# Side-chain recognition between an antibody Fv and a TonB C-terminal domain

The target is a TonB C-terminal domain-containing protein from Betaproteobacteria: MGSPGGSVITESSASGETVDGLRGYRLAIATQARRFKRYPAQAMASGWAGSAEIRIEIDSEGRPRATTVARSSGHESLDRAALTMIEAGALRARLPESLRGKAFAVVLPVVFNLDDE

The starting antibody Fv is: VH: EVKLQESGGGLVQPGGSMKLSCVASGFDFEYSSMSWVRQSPEKGLEWVAEIRKSVLEYATHYAESVKGKFIISRDDSKSRLYLQMNSLRAEDTGIYYCVLSSSYKDPQPYWGQGTSVTVSS VL: DIQLTQSPAFMAASPGEKVTITCSVSSSVSTSFLHWYQQKSETSPKPWIYGASNLVSGVPVRFSGSGSGTSYSLTISSMEAEDAATYYCQQTDKYPLTFGGGTKLEIK

Folding the sequences together gives this model.
């Protein structure tokens, strides 16, 4: 059974201008989140790497209400760092007009790669 | 396991003040948004206030009935949530619950046992 | 403010009966932000169903939740004595966060 998102708008359930808004907002979050990415020192010292998928739900008033790990990186500290950076990015990303007044969710990947450090 | 323990309730005269405290353990307090909810026979369950986690800039929100009278705050270093209640009236009487709204590991909320507040002459 | 109206306010059911409790919401909310609580005498409310239809861990599978927009329901497929409690709905889509008035469910 999948998530019961219900009347929460997603890229798969939306159409037209709303789909474009969701795609643009996801990109805006990703852009803003990059500056808040922090590789946890314990994870780096332990050689941990991987990627997480983070789902963020925005309420009808434009506020982050639920941020969850849709797919774990396999490491709790990396997952927490990913959640934090996505939330920080969401606070700073411009909300497209087509999404105002709507509750919706987007999913973003976060990659932790030791080769980039 | 998540544990939330409220304290600081009791009897207070109308117009008085009281500060509630909630000690939290078993989860990453600094990564969690926290709320106060109260319950009385007359009004049932009533959300009182919320304070968001640090990444969300500790934003606060209040029910209209307590705005300007109550102040929610937190101390992440001590894993404590507070509610300063001023200008108390009889309608503020009830059981006050400390609530963890959700965490990234568990989308369900958690509630404390509650602390009783009685405002009477 | 979003008003949540629960119906019925009180009901009794015999063991094995199907029970349905409704929550009517004064303006549409997202199902992700509609929740149910169970409260028994002298205890705090316990989370029961979140996001309209997801059972909290440990909740018996005889419980289910459904609905969207302005109409939501909690259903017990077969009433058991331990299900006697007061049930509350809550919305967290818009501030102020609001609760329904409760439905007291008794066993016959």
């Amino acid at each position: 059974m999948g998530s019961p998102g219900g009347s929460v708008i997603t890229e798969s359930s939306a159409s037209g201008e709303t789909v474009d808004g969701l795609r643009g907002y996801r990109l805006a979050i990703a852009t803003q989140a990059r500056r808040f990415k922090r590789y946890p020192a314990q994870a780096m010292a332990s050689g941990w790497a991987g990627s997480a998928e983070i789902r963020i739900e925005i309420d009808s008033e434009g506020r982050p209400r639920a941020t969850t790990v849709a797919r774990s990186s396999g490491h709790e500290s990396l997952d927490r760092a990913a959640l934090t950076m996505i939330e920080a990015g969401a606070l700073r990303a411009r909300l497209p007009e087509s999404l105002r007044g709507k509750a919706f969710a987007v999913v973003l990947p976060v990659v932790f790669n030791l080769d980039d450090e | 396991e998540v544990k939330l323990q409220e304290s600081g309730g009791g009897l207070v005269q109308p117009g008085g003040s009281m500060k509630l405290s909630c000690v939290a353990s078993g989860f990453d307090f600094e990564y969690s948004s926290m709320s106060w909810v109260r319950q009385s026979p007359e009004k049932g369950l009533e959300w009182v206030a919320e304070i968001r986690k640090s990444v969300l800039e500790y934003a606060t929100h209040y029910a209209e009935s307590v705005k300007g009278k109550f102040i929610i705050s937190r101390d992440d270093s001590k894993s404590r949530l507070y509610l300063q209640m001023n200008s108390l009236r009889a309608e503020d009487t009830g059981i006050y619950y400390c609530v963890l709204s959700s965490s990234y590991k568990d989308p369900q909320p958690y509630w404390g046992q509650g602390t009783s507040v009685t405002v009477s002459s | 403010d979003i008003q949540l109206t629960q119906s019925p306010a009180f009901m009794a059911a015999s063991p094995g009966e199907k029970v349905t409790i409704t929550c009517s919401v004064s303006s549409s909310v997202s199902t992700s932000f509609l929740h149910w609580y169970q409260q028994k005498s002298e205890t705090s409310p316990k989370p029961w169903i979140y996001g309209a239809s997801n059972l909290v861990s440990g909740v018996p599978v005889r419980f289910s939740g459904s609905g969207s927009g302005t109409s939501y329901s909690l259903t017990i497929s077969s009433m058991e004595a331990e299900d006697a409690a007061t049930y509350y709905c809550q919305q967290t889509d818009k501030y102020p966060l609001t609760f329904g008035g409760g439905t007291k469910l008794e066993i016959k």

Residues are numbered sequentially along each chain. At the outset, the heavy chain faces a helical surface of the target, forming salt bridges with Glu76, Arg80, Glu87 and Arg92. The light chain meets the target's N-terminal loop and the stretch from Asp59 to Arg65, where both chains engage Arg65.

All structures and outcomes here are computed predictions, with no laboratory measurement behind them. Each candidate is compared with the parent sequence, the best design up to that point.

## Heavy-chain V55T

The V55T mutant looks like a wash for predicted binding. In CDR-H2, Val55 rests against target Thr84, Glu87 and Ala88. Threonine, similar in shape but polar, gives up Ala88 and hydrogen-bonds to Glu87. The exchange appears even, and valine stays.

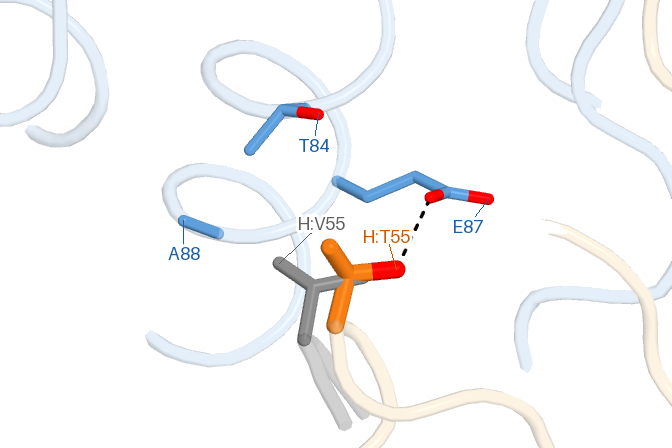
Heavy-chain V55T beside target Thr84, Glu87 and Ala88, with the old side chain gray, the new one orange and target residues blue. Dashes in these pictures mark polar contacts in a single prediction; some don't hold up in repeat predictions, and the text doesn't count them.

## Light-chain G51V

The thing to know about G51V is that it leaves the modelled interaction about as strong as before. Gly51 in CDR-L2 has no lasting target contact, and valine only grazes target Pro4 and Gly6. Elsewhere, heavy-chain Leu56 gains contact with target Pro64, while polar links to target Glu61 and Arg65 disappear without evident cost. Glycine is retained.

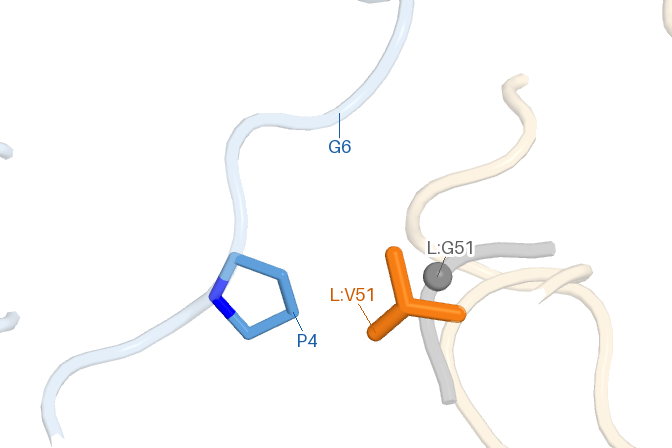
Light-chain G51V near target Pro4 and Gly6.

## Light-chain L97W

L97W, when placed in the parent sequence, favorably shifts predicted binding. Leu97 in CDR-L3 hardly reaches target Arg65, whereas tryptophan lies against it. A broad aromatic ring suits arginine's flat, charged end, which may explain the gain.

Target Arg65 also changes partners, losing its salt bridge with heavy-chain Glu50 and its hydrogen bond with light-chain Tyr95, and gaining a side-chain hydrogen bond with light-chain Thr92. This candidate becomes the parent sequence.

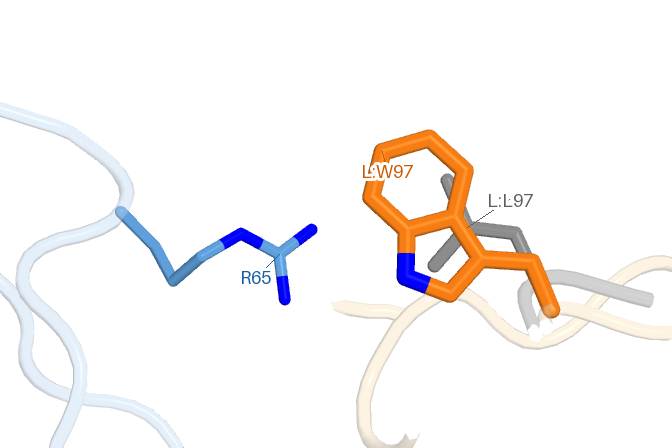
Light-chain L97W beside target Arg65.

## Light-chain T31W

In the T31W variant, the computed interaction is about as strong as in the parent sequence. Thr31 in CDR-L1 touches target Gly6 and hydrogen-bonds to the backbones of Gly6 and Ser7. Tryptophan covers both residues but keeps only the Ser7 bond. This small-residue loop seems to accommodate bulk without rewarding it, and the mutation is set aside.

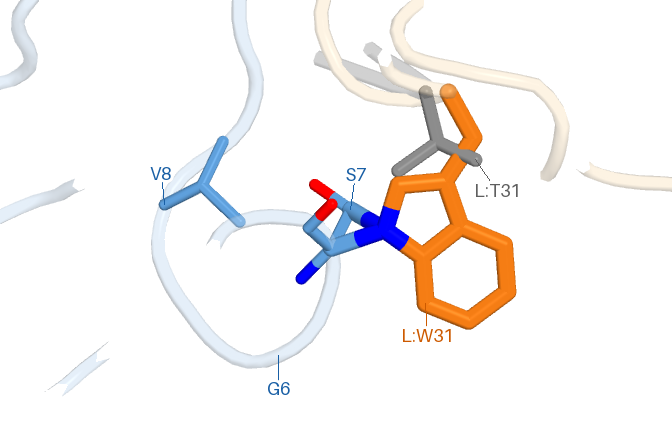
Light-chain T31W beside target Gly6, Ser7 and Val8.

## Heavy-chain Y31F + light-chain T31S + Y95F

Y31F + T31S + Y95F is likely, relative to the parent sequence, beneficial for binding. Heavy-chain Phe31 in CDR-H1 lies against target Arg80, as tyrosine did. Light-chain Phe95 in CDR-L3 preserves the packing on target Arg63 and the backbone hydrogen bond to Glu61, so neither tyrosine hydroxyl seems necessary. Light-chain Ser31 keeps the bond to target Ser7 but releases Gly6.

Light-chain Lys94 also gains contact with target Ser60. These modest changes do not clearly explain the gain, and no single mutation can be credited. All three are carried forward.

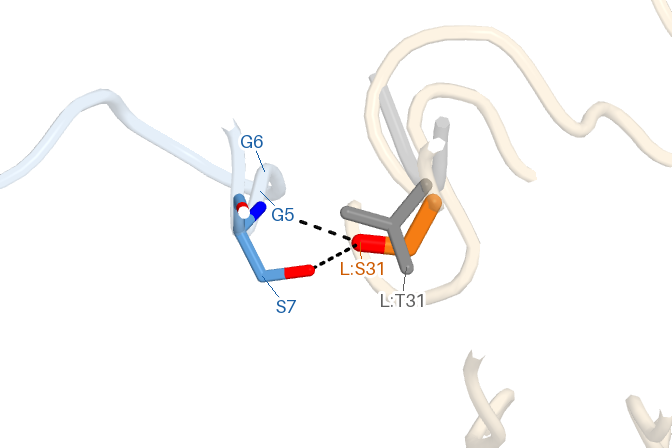
Light-chain T31S beside target Gly5, Gly6 and Ser7.

## Light-chain D93Y

Introducing D93Y is predicted to lower binding sharply. Asp93 in CDR-L3 hydrogen-bonds to both the backbone and the side chain of target Ser60, a good match for a compact carboxylate. With tyrosine, the Fv adopts a different pose, and the ring lies on target Thr68. The lost bonds may have helped fix the orientation, and aspartate stays.

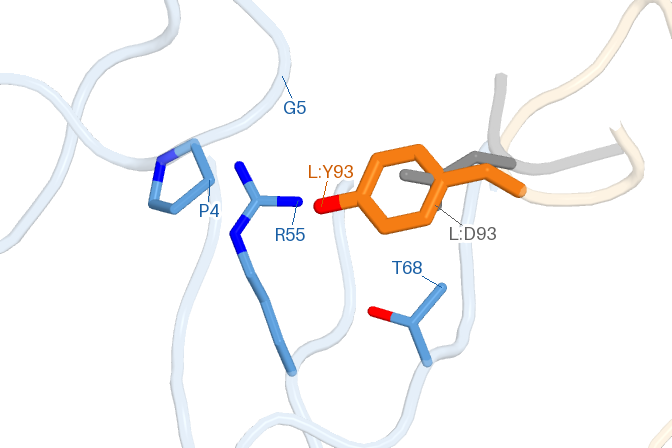
Light-chain D93Y with target Pro4, Gly5, Arg55 and Thr68, the old binder overlaid on the new pose.

## Light-chain D93N

The D93N mutant looks like a long step backward in predicted binding. No reliable pose emerges, so asparagine's contacts cannot be described. It is close to aspartate in size but replaces a charged oxygen acceptor with a neutral donor group. Together with D93Y, this suggests that the target's Ser60 loop favors the carboxylate itself, which is retained.

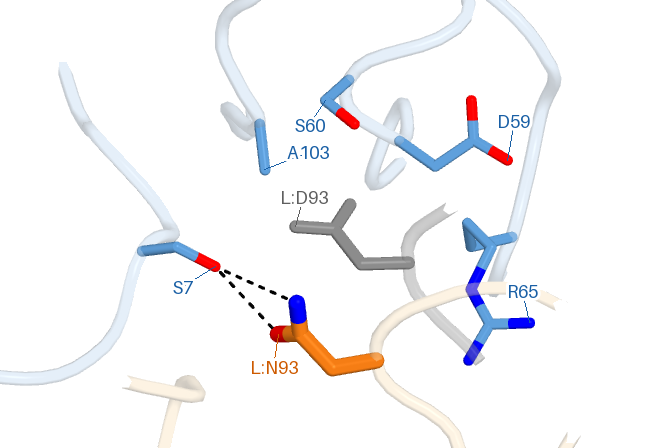
Light-chain D93N with target Ser7, Asp59, Ser60, Arg65 and Ala103.

## Heavy-chain R52Y + light-chain S31T + D93N

The thing to know about R52Y + S31T + D93N is that it greatly weakens the modelled interaction. In the parent sequence, heavy-chain Arg52 in CDR-H2 hydrogen-bonds to the backbone of target Pro64, despite the like charge of target Arg63 nearby. Light-chain Ser31 and Asp93 bond to target Ser7 and Ser60, respectively.

The candidate cannot be placed with confidence and is dropped. D93N alone has a similar effect, so little can be learned about the other two mutations.

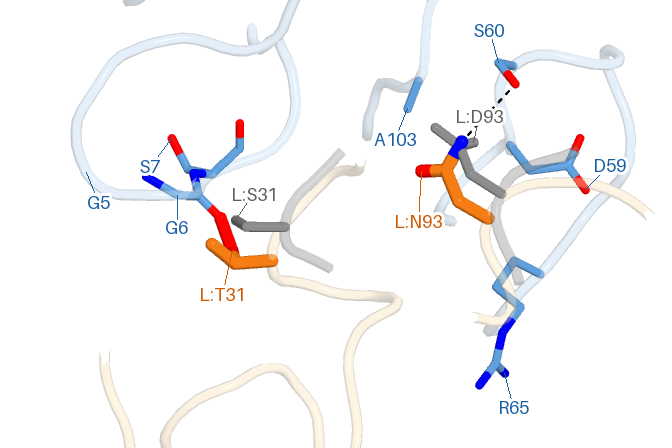
Light-chain D93N + S31T with target Gly5, Gly6, Ser7, Asp59, Ser60, Arg65 and Ala103.

## Heavy-chain K53R

K53R, when placed in the parent sequence, unfavorably shifts predicted binding. Lys53 in CDR-H2 both packs against target Glu87 and forms a salt bridge with it. Arginine keeps the bridge and reaches the backbone of target Arg65, but loses the packing. Heavy-chain Glu30 also gains a salt bridge with target Arg80. The added polar contacts leave the decline unexplained, though lysine may simply fit better. Lysine stays.

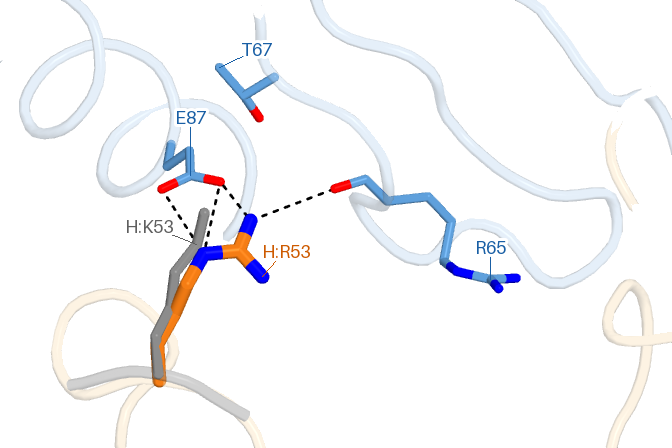
Heavy-chain K53R beside target Arg65, Thr67 and Glu87.

## Heavy-chain V55Y

In the V55Y variant, the computed interaction is far weaker than in the parent sequence. Of valine's target partners, Thr84, Glu87 and Ala88, tyrosine keeps only Thr84. Since threonine is tolerated here, size is a likelier problem than polarity: a large ring probably cannot sit so close to the helix. Valine is kept.

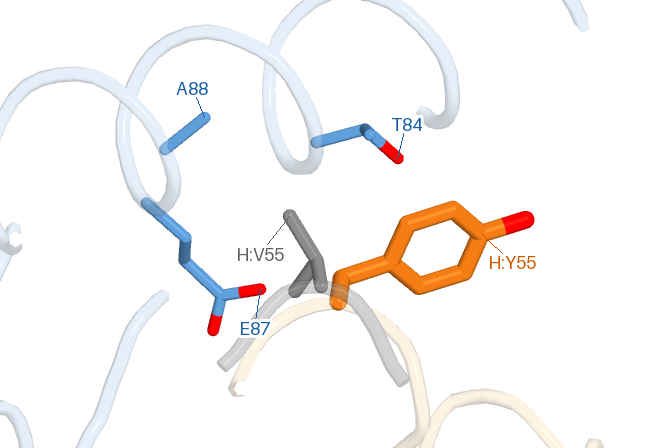
Heavy-chain V55Y beside target Thr84, Glu87 and Ala88.

## Heavy-chain L56S

L56S is likely detrimental to binding, relative to the parent sequence. Leu56 in CDR-H2 lies against target Pro64 and Glu87. Serine trades this packing for a hydrogen bond to Glu87, and neighboring heavy-chain Glu57 loses contact with target Leu91. New light-chain contacts with target Glu57 apparently do not compensate. The patch seems to need nonpolar cover, and leucine remains.

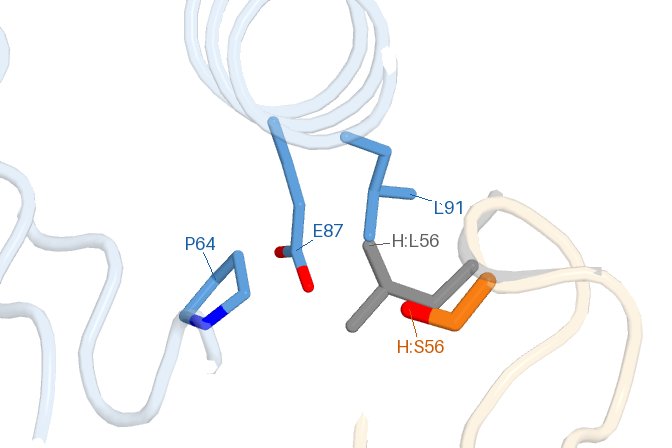
Heavy-chain L56S near target Pro64, Glu87 and Leu91.

## Light-chain W97L

Introducing W97L is expected to lower binding severely. The reversion removes the ring that lies against target Arg65, and no dependable pose is found. The starting design does dock with leucine here, so the intervening mutations may have increased reliance on tryptophan, which stays.

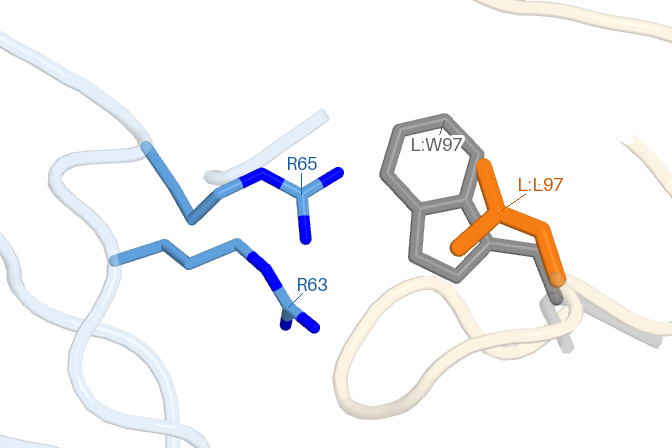
Light-chain W97L with target Arg63 and Arg65.

## Light-chain S32L

The S32L mutant looks like an improvement in predicted binding. Ser32 in CDR-L1 only brushes the target's N-terminal loop and Glu57. Leucine settles against target Val8, Glu57 and Phe104, plausibly burying nonpolar surface that serine leaves uncovered.

Light-chain Phe33 gains contact with target Ile58, and light-chain Asp93 draws against target Ser60, although light-chain Ser31 loses its bond to target Ser7. This candidate becomes the parent sequence.

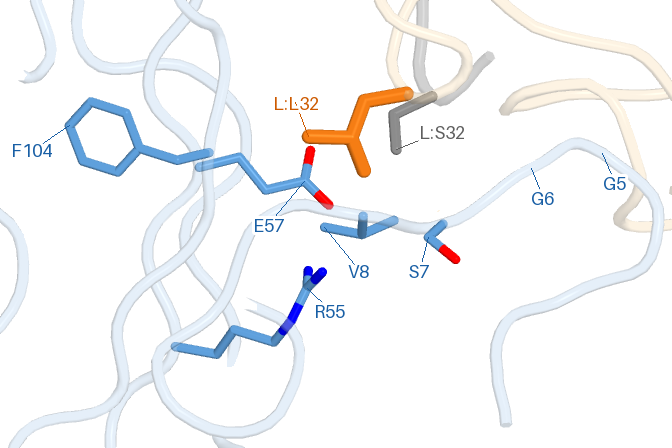
Light-chain S32L among target Gly5, Gly6, Ser7, Val8, Arg55, Glu57 and Phe104.

## Light-chain W97L in the Leu32 background

The thing to know about W97L in this setting is that it weakens the modelled interaction, though less drastically than before. Leucine again scarcely reaches target Arg65, which regains its salt bridge with heavy-chain Glu50 and loses its side-chain bond with light-chain Thr92. Light-chain Leu32 may help hold the pose, but the restored bridge seems a poor substitute for the aromatic contact. Tryptophan is retained.

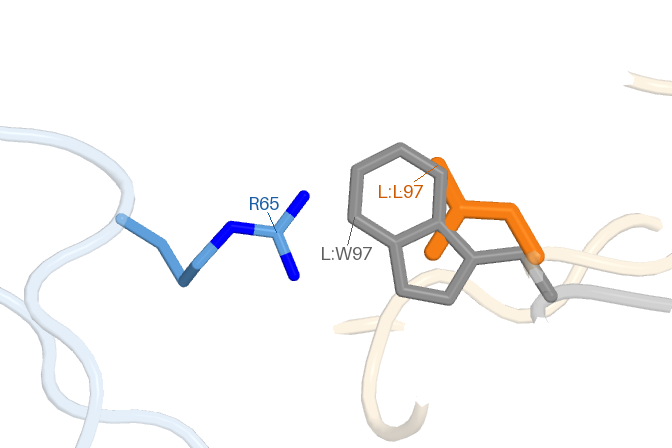
Light-chain W97L beside target Arg65.

## Heavy-chain E57D + light-chain L32I + F33Y

E57D + L32I + F33Y, when placed in the parent sequence, shifts predicted binding steeply downward. In CDR-H2, the shorter heavy-chain Asp57 loses glutamate's salt bridge with target Arg92 and only skims Leu91. In CDR-L1, light-chain Ile32 touches target Ser7 and Val8 but abandons Glu57 and Phe104. Light-chain Tyr33 keeps target Asp59 and Arg65 while losing Ile58 and Ala103.

Each mutation looks conservative, yet each sheds contacts. Their separate costs are unknown, and none is carried forward.

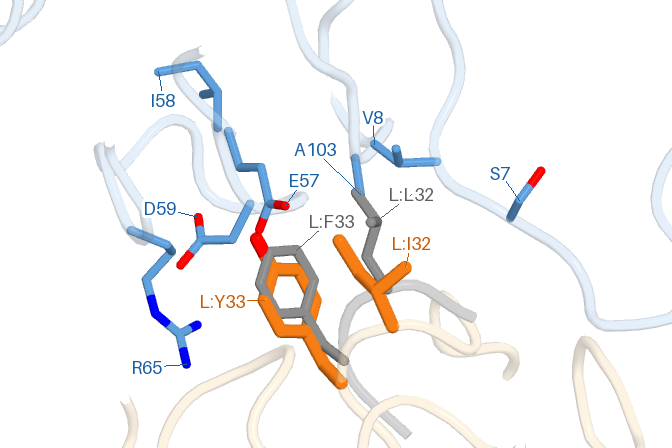
Light-chain F33Y + L32I with target Ser7, Val8, Glu57, Ile58, Asp59, Arg65 and Ala103.

## Heavy-chain D28N

In the D28N variant, the computed interaction roughly matches that of the parent sequence. Asp28 in CDR-H1 sits near the like-charged target Glu76. Asparagine removes that pairing and makes only glancing contact with target Arg80. Any repulsion is presumably minor, and aspartate stays.

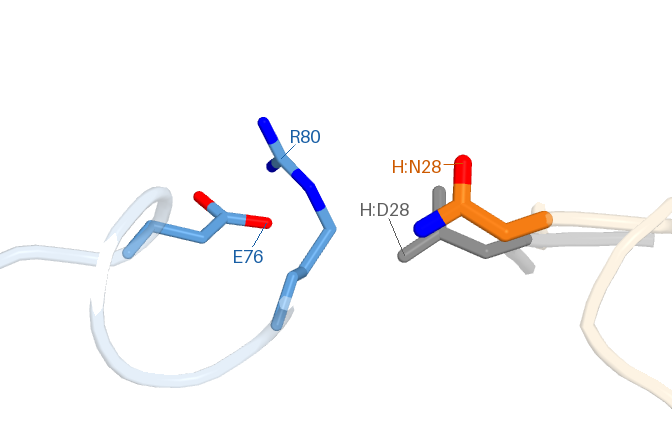
Heavy-chain D28N near target Glu76 and Arg80.

## Heavy-chain F31L

F31L is likely neutral for binding, relative to the parent sequence. Leucine rests against target Arg80 as phenylalanine does, suggesting that this contact does not require a ring. The parent sequence is unchanged.

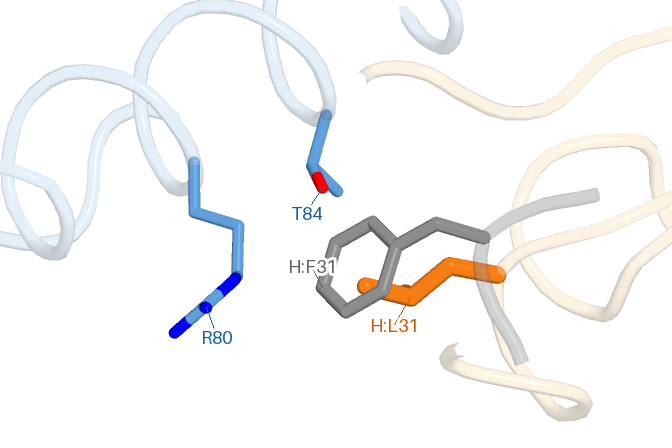
Heavy-chain F31L beside target Arg80 and Thr84.

## The resulting design

The best design overall is: VH: EVKLQESGGGLVQPGGSMKLSCVASGFDFEFSSMSWVRQSPEKGLEWVAEIRKSVLEYATHYAESVKGKFIISRDDSKSRLYLQMNSLRAEDTGIYYCVLSSSYKDPQPYWGQGTSVTVSS VL: DIQLTQSPAFMAASPGEKVTITCSVSSSVSSLFLHWYQQKSETSPKPWIYGASNLVSGVPVRFSGSGSGTSYSLTISSMEAEDAATYYCQQTDKFPWTFGGGTKLEIK

It carries heavy-chain Y31F and light-chain T31S + S32L + Y95F + L97W. Its interface is modelled with confidence, and its predicted binding is far better than that of the starting design.

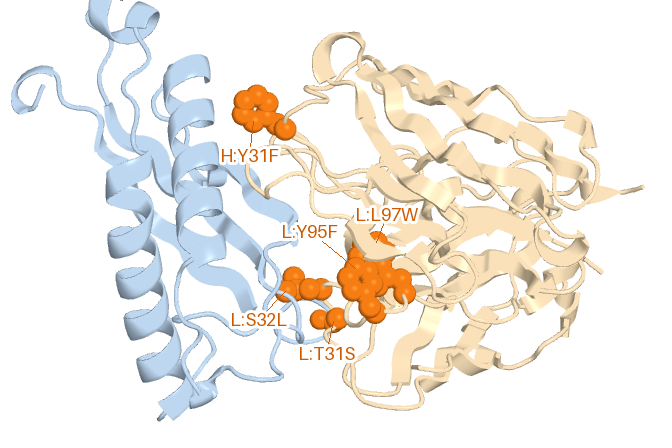
The whole final complex, with the target pale blue, the binder pale orange and side chains that differ from the start shown as orange spheres.

## What the target wants from a binder

On the light chain, the predictions favor aspartate at position 93 to hydrogen-bond with target Ser60, tryptophan at 97 against target Arg65, and leucine at 32 against target Val8, Glu57 and Phe104.

On the heavy chain, they favor lysine at 53 paired with target Glu87, a small branched side chain at 55 against the helix, and nonpolar leucine at 56 over target Pro64. Heavy-chain Tyr104 and Lys105 engage the target's Glu76–Arg80 region in both the starting and final designs, but are not tested. Heavy-chain positions 28 and 31 and light-chain positions 31 and 51 appear more forgiving.

The predictions argue against replacing the light-chain Asp93 carboxylate, shrinking light-chain Trp97 or heavy-chain Leu56, and putting a large ring at heavy-chain 55. They also disfavor changing heavy-chain Glu57 and light-chain Leu32 and Phe33 together. At closely fitted positions, even a chemically similar residue can reduce predicted binding.